# Substitutions in a minibinder against a Tsarbombavirus DUF7349 protein

The starting design is an 82-residue helical minibinder that lays its third and fourth helices against its target, a DUF7349 domain-containing protein from Tsarbombavirus. All structures and binding effects here are computed predictions, not experimental findings.

Target sequence: MLIHEFFANKTVATYYGQVSFNEKGENDELPVEHQKELAKIDGYTFVDNAPKKAAPKKPASKAKAEDKEDKE

Starting design: QNEDVDDLSDAGVRRVFRQMRRLLRRKRASAEMFRIFRVLRNTFLREYRGFKERGGSRALLRQALQDIIDTFMEWLAAFLSQ

This is the structural model for those sequences.
Amino acid sequence: MLIHEFFANKTVATYYGQVSFNEKGENDELPVEHQKELAKIDGYTFVDNAPKKAAPKKPASKAKAEDKEDKE
Amino acid sequence: QNEDVDDLSDAGVRRVFRQMRRLLRRKRASAEMFRIFRVLRNTFLREYRGFKERGGSRALLRQALQDIIDTFMEWLAAFLSQ
Repeated sequence: MLIHEFFANKTVATYYGQVSFNEKGENDELPVEHQKELAKIDGYTFVDNAPKKAAPKKPASKAKAEDKEDKE
Repeated sequence: QNEDVDDLSDAGVRRVFRQMRRLLRRKRASAEMFRIFRVLRNTFLREYRGFKERGGSRALLRQALQDIIDTFMEWLAAFLSQ
């Protein structure tokens, strides 16, 4: 899960495309590898334990996210 | 070539953030608001460097800057309502 406390309720363009953050400044749609890359930047934080039930139980969500990330 | 980022040149980007800092001074913003400004600026500048190194989309980079500006203005508005 990617967090930026100042991007609450925003869609923000990043190198990996547009990333939508919820009211807590959280995103769970971006591939984990991209989340970790962004977390090297001041302001972003990566949290490893967030969306376990969405990602490991339904690989289709992961495949759908990969299709969207294919367009840089 | 660096001309691909001249619309988003180092000087142009610095001018945007200088204007934002000037606005904070005019509004007598708190140290906390200045910290938020620095975090937002650093977030963009690290992305900006990544775009220049990898040759990413100029349209996406321009949108990223606009998103930072919009976010800054929203936080400033929240500050002023305190």

On the binder, Ile36, Val39 and Trp75 gather around target Phe6, while Leu40, Thr43, Ile68 and Thr71 meet target Phe7. Further along, Phe51, Arg54 and Leu60 lie against target Tyr15.

Residues are the binder's unless marked as the target's. Each candidate is made from, and compared with, the baseline: the best design so far.

## Asn42Tyr and Ile68Leu

Would you expect Asn42Tyr with Ile68Leu to destabilise the complex?

Prediction: Yes, it is likely to be greatly destabilised. In the baseline, Asn42 grazes target Ile41 and Asp42, and Ile68 rests against target Phe7. The candidate cannot be placed reliably, so contacts cannot show whether the bulky tyrosine or leucine's different branching is responsible. Neither is kept.

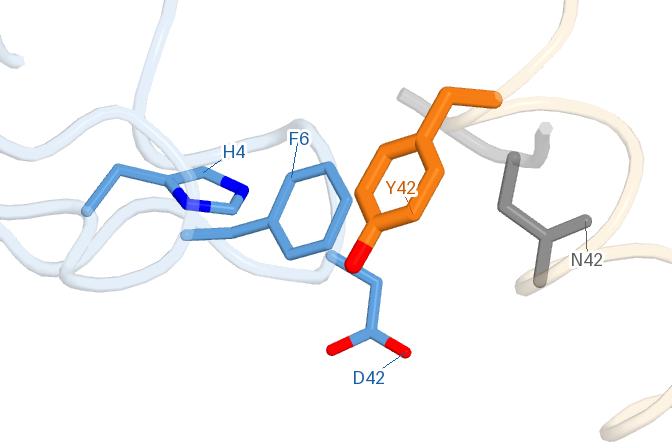
Asn42Tyr, with the old side chain gray, the new one orange, and target His4, Phe6 and Asp42 blue. Throughout, dashed lines are the polar contacts of just the one model drawn; the text follows the consensus of the predictions, so the two can differ.

## Leu40Phe and Phe51Leu

Would the Leu40Phe and Phe51Leu candidate outcompete the baseline for the target?

Prediction: No, plausibly it would lose by a wide margin. These helix 3 positions originally meet target Phe7 and Tyr15, respectively, and their new contacts are uncertain. A larger side chain may crowd the first ring, or a smaller one may uncover the second. The baseline stands.

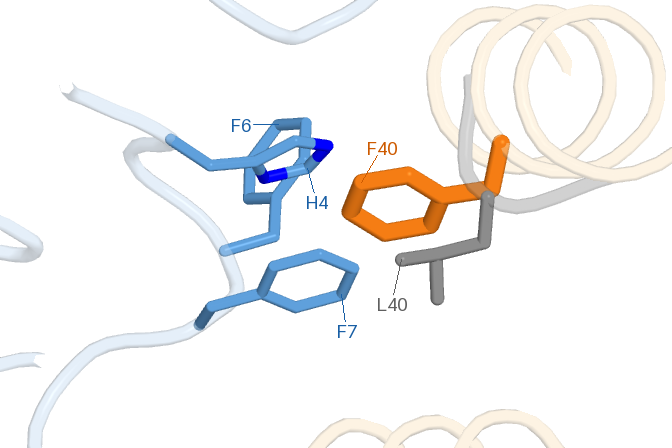
Leu40Phe, overlaid on the earlier pose, with target His4, Phe6 and Phe7.

## Gly50Met and Thr71Val

Does Gly50Met with Thr71Val enhance binding?

Prediction: Yes, modelled binding is enhanced. On helix 3, Gly50 hardly reaches target Tyr15, whereas methionine lies against target Tyr15, Tyr16 and Ile41, plausibly filling a hydrophobic gap. On helix 4, Val71 keeps threonine's contacts with target Phe7 and Lys10.

Elsewhere, Arg54 gains a salt bridge to target Glu37 and the Gly55 backbone hydrogen-bonds to target Tyr15, while Thr43 loses touch with target Ile41. Both substitutions enter the baseline.

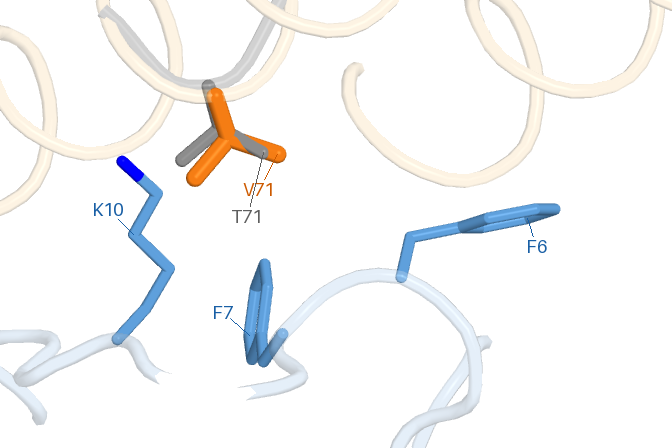
Thr71Val, with the old binder overlaid on the new pose, beside target Phe6, Phe7 and Lys10.

## Gln63His

What happens to binding if we go with Gln63His?

Prediction: It is expected to weaken. Gln63, on helix 4, sits against target Ala13, but histidine only brushes target Ala13 and Gln18. The rigid ring may follow this strand less well than flexible glutamine, which stays.

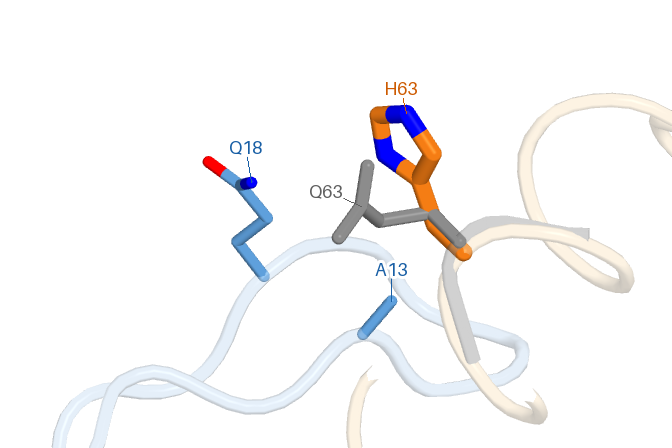
Gln63His with target Ala13 and Gln18.

## Arg46Gly

Is Arg46Gly a gain-of-affinity substitution?

Prediction: Yes, predicted affinity improves greatly. Arg46, on helix 3, leans on target Ile41, which glycine scarcely reaches. Met50 also loses target Tyr16, Leu60 loses target Ala13, and Arg54 comes near the like-charged target Lys40.

These contacts do not explain the gain, though a long, positive side chain may be costly beside target Lys40 and Ile41. Gly46 joins the baseline.

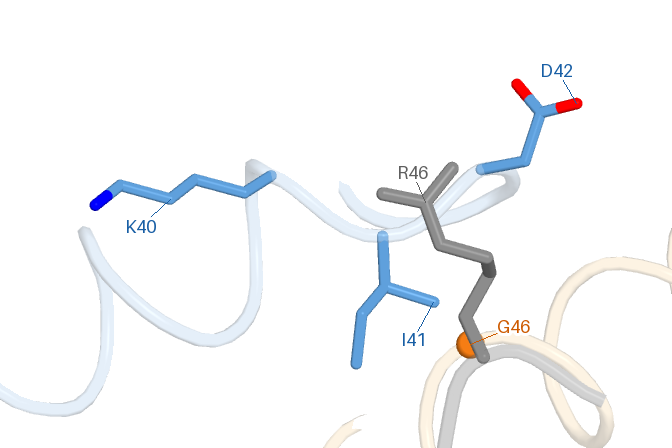
Arg46Gly with target Lys40, Ile41 and Asp42.

## Val71Thr

Hypothetically, would Val71Thr make binding worse or better?

Prediction: Neither, as modelled. The similarly shaped side chains both touch target Phe7 and Lys10. This reversal suggests that Met50 supplies the earlier paired gain. Val71 stays.

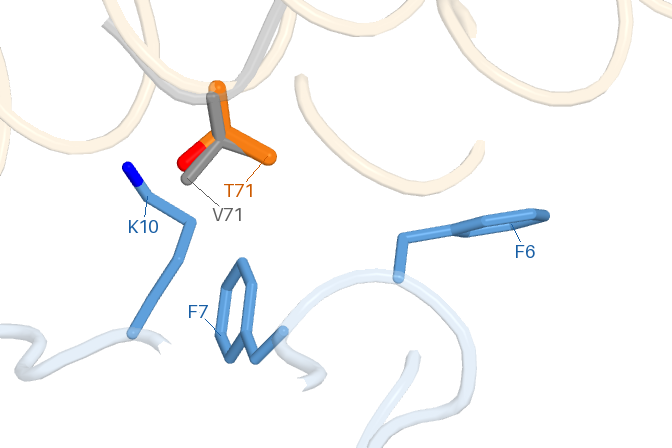
Val71Thr with target Phe6, Phe7 and Lys10.

## Glu32Arg

Would you expect Glu32Arg to destabilise the complex?

Prediction: No, stability likely stays about the same. Neither residue at this helix 3 position makes lasting contact with the target, which may be why the charge reversal is tolerated. The baseline is unchanged.

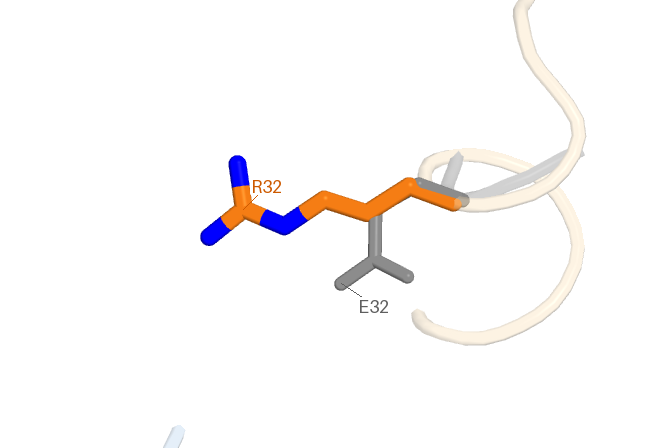
Glu32Arg, with no target residue near enough to draw.

## Glu47Ala and Leu60Phe

Would the Glu47Ala and Leu60Phe candidate outcompete the baseline?

Prediction: No, plausibly it would lose. Glu47, on helix 3, touches target Thr14 and Ile41 and hydrogen-bonds to the target Tyr15 backbone; alanine merely grazes target Ile41. On helix 4, Phe60 meets target Gly17 as leucine does. Either the lost contacts or the added bulk could be responsible, and neither substitution is kept.

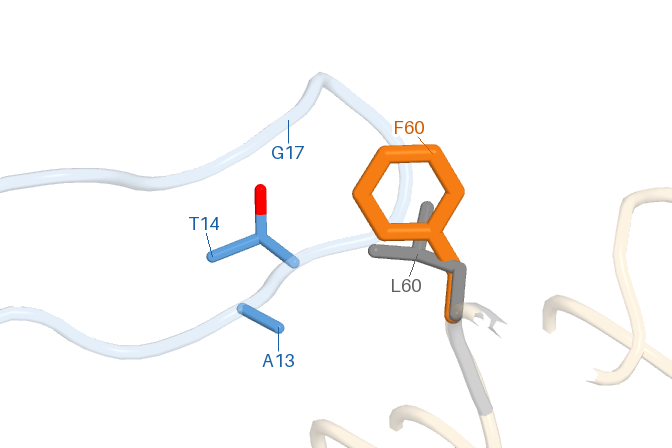
Leu60Phe, with the old binder overlaid on the new pose, beside target Ala13, Thr14 and Gly17.

## Glu74Trp

Does Glu74Trp enhance binding?

Prediction: No, computed binding is essentially unaltered. This helix 4 position trades a salt bridge with target Lys10 for ring contact with the same lysine, perhaps an even exchange. Glu74 stays.

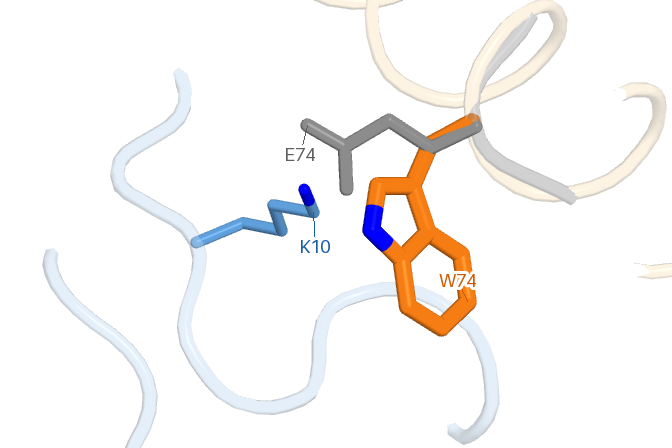
Glu74Trp with target Lys10.

## Met50Tyr and Leu60Tyr

What happens to binding with Met50Tyr and Leu60Tyr?

Prediction: Modelled binding gets weaker. Tyr50 meets target Tyr15 and Tyr16 and hydrogen-bonds to target Tyr16 and Glu37, but gives up target Ile41. Tyr60 exchanges target Gly17 for target Thr14 and Tyr15, both of which Phe51 loses. The new rings may displace hydrophobic packing worth more than the added bonds. Both are dropped.

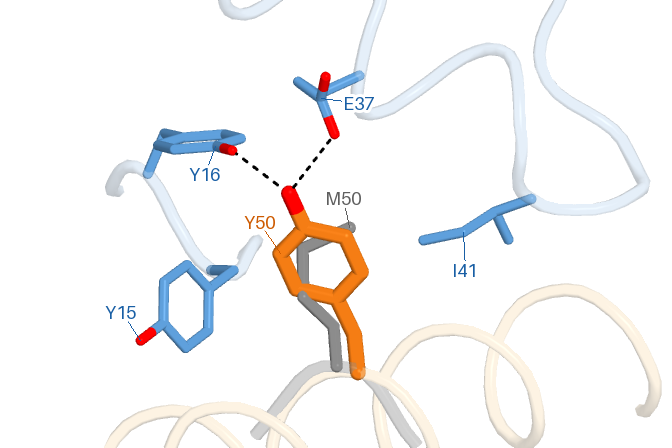
Met50Tyr with target Tyr15, Tyr16, Glu37 and Ile41.

## Glu47Ser

Is Glu47Ser a gain-of-affinity substitution?

Prediction: No, predicted affinity is about unchanged. Serine only skims target Ile41, losing target Thr14 and the backbone bond to target Tyr15. Those contacts therefore seem dispensable, which casts suspicion on Leu60Phe in its pairing with Glu47Ala. The baseline keeps Glu47.

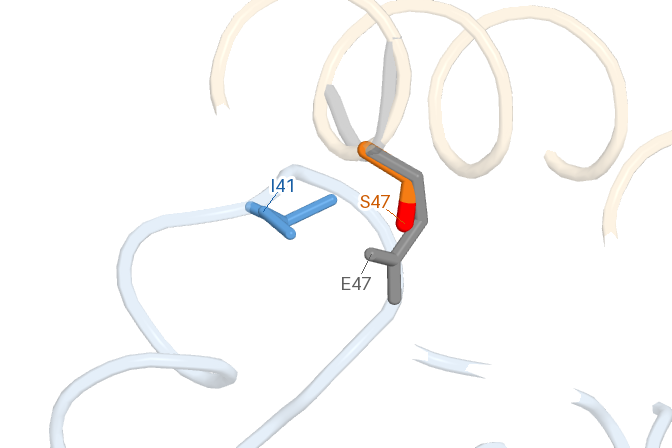
Glu47Ser, with the old binder overlaid on the new pose, beside target Ile41.

## Arg25Glu

Hypothetically, would Arg25Glu make binding worse or better?

Prediction: It is expected to do neither. This helix 2 position has no persistent target contact with either charge, so it probably contributes little. Arg25 remains.

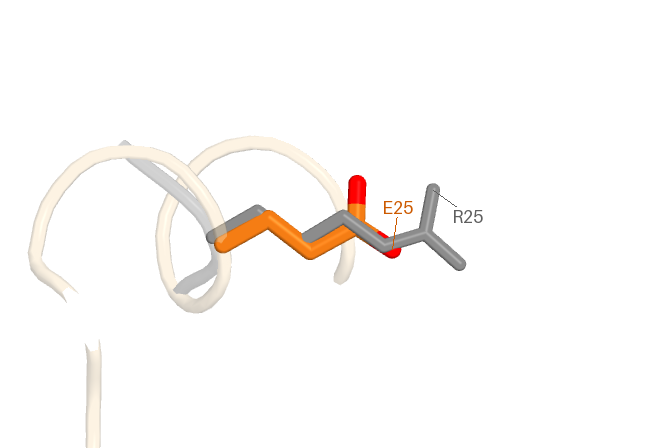
Arg25Glu, with no target residue near enough to draw.

## Thr43Leu and Trp75Tyr

Would you expect Thr43Leu with Trp75Tyr to destabilise the complex?

Prediction: Yes, it is likely destabilised. On helix 3, Leu43 touches target His4, Phe7 and Tyr44 but lacks threonine's hydrogen bonds to target His4 and the target Asp42 backbone. On helix 4, Tyr75 stays against target Phe6 without tryptophan's bond to its backbone.

Leu40 gains contact with target Phe6, apparently too little to compensate. Either substitution's lost bonding could matter, and neither is kept.

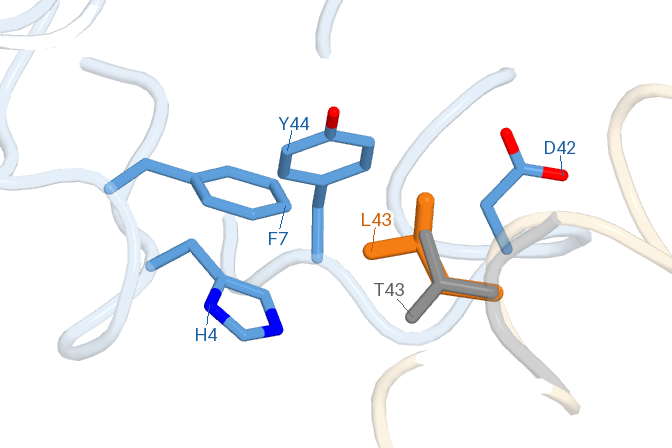
Thr43Leu, with the old binder overlaid on the new pose, beside target His4, Phe7, Asp42 and Tyr44.

## Ala64Ile

Would the Ala64Ile candidate outcompete the baseline?

Prediction: Plausibly not; they look evenly matched. On helix 4, isoleucine keeps target Ala13 and adds target Thr14, but Phe51 loses that threonine and Leu60 loses target Gly17. The changes may cancel, and Ala64 stays.

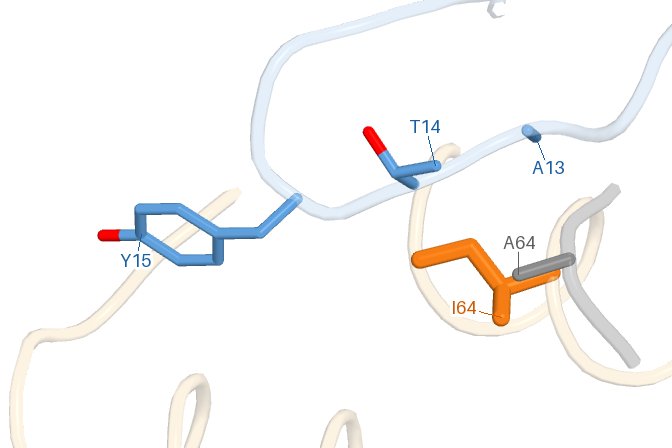
Ala64Ile with target Ala13, Thr14 and Tyr15.

## Glu47Ile and Val71Thr

Does Glu47Ile with Val71Thr enhance binding?

Prediction: No, modelled binding is much the same. Ile47 still meets target Thr14 and Ile41 without glutamate's hydrogen bond, and Thr71 preserves valine's contacts. Met50 regains target Tyr16 while Phe51 loses target Thr14, possibly a balanced trade. The baseline stands.

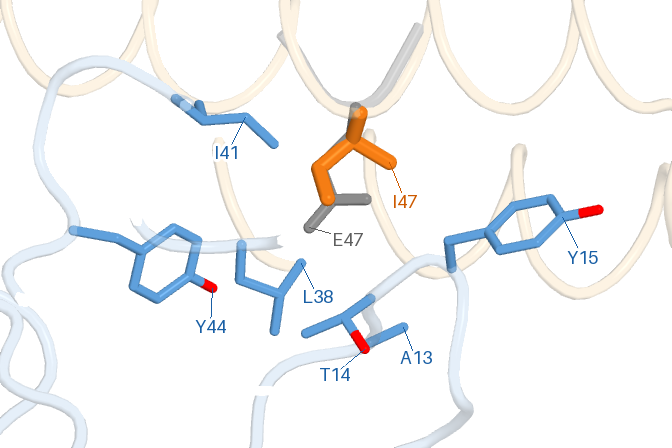
Glu47Ile with target Ala13, Thr14, Tyr15, Leu38, Ile41 and Tyr44.

## Glu47Ile and Ser57Asp

What happens to binding if we go with Glu47Ile and Ser57Asp?

Prediction: Nothing really; computed binding is roughly unchanged. Ile47 again keeps the packing and loses the bond, with the same shifts at Met50 and Phe51. Loop position 57 makes no stable target contact as serine or aspartate. Neither substitution is carried forward.

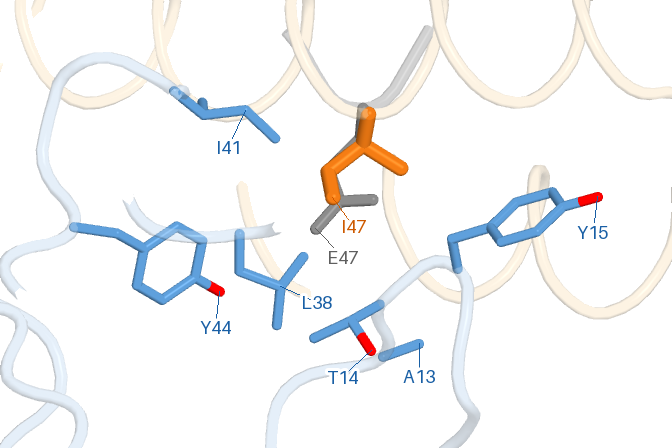
Glu47Ile among target residues including Thr14, Tyr15 and Ile41.

## What this target wants from a binder

The best design overall carries Arg46Gly, Gly50Met and Thr71Val, and is predicted to bind far better than the start, with a confidently modelled interface.

Final design: QNEDVDDLSDAGVRRVFRQMRRLLRRKRASAEMFRIFRVLRNTFLGEYRMFKERGGSRALLRQALQDIIDVFMEWLAAFLSQ

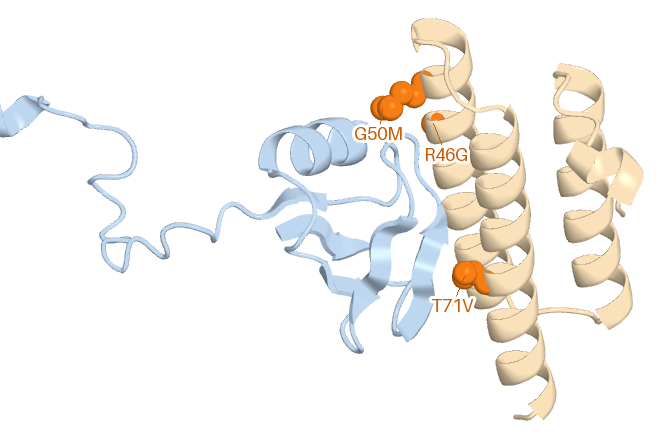
The final complex, with the target pale blue, the binder pale orange and side chains that differ from the start as orange spheres.

The predictions favor hydrophobic cover for two aromatic patches. Ile36, Val39, Leu40, Ile68, Val71 and Trp75 surround target Phe6 and Phe7, while Met50 and Phe51 cover target Tyr15. The clearest preferences are glycine over arginine at 46, glutamine over histidine at 63 and, by inference, flexible methionine over glycine at 50. Paired substitutions also favor keeping the hydrogen-bonding Thr43 and Trp75.

Position 47 tolerates glutamate, serine or isoleucine, 64 alanine or isoleucine, 71 valine or threonine, and 74 glutamate or tryptophan. Charge changes at 25, 32 and 57 bring no predicted benefit.

The predictions most strongly disfavor Asn42Tyr with Ile68Leu, and Leu40Phe with Phe51Leu. They also suggest caution with aromatic rings at 60, although those appear only alongside other substitutions.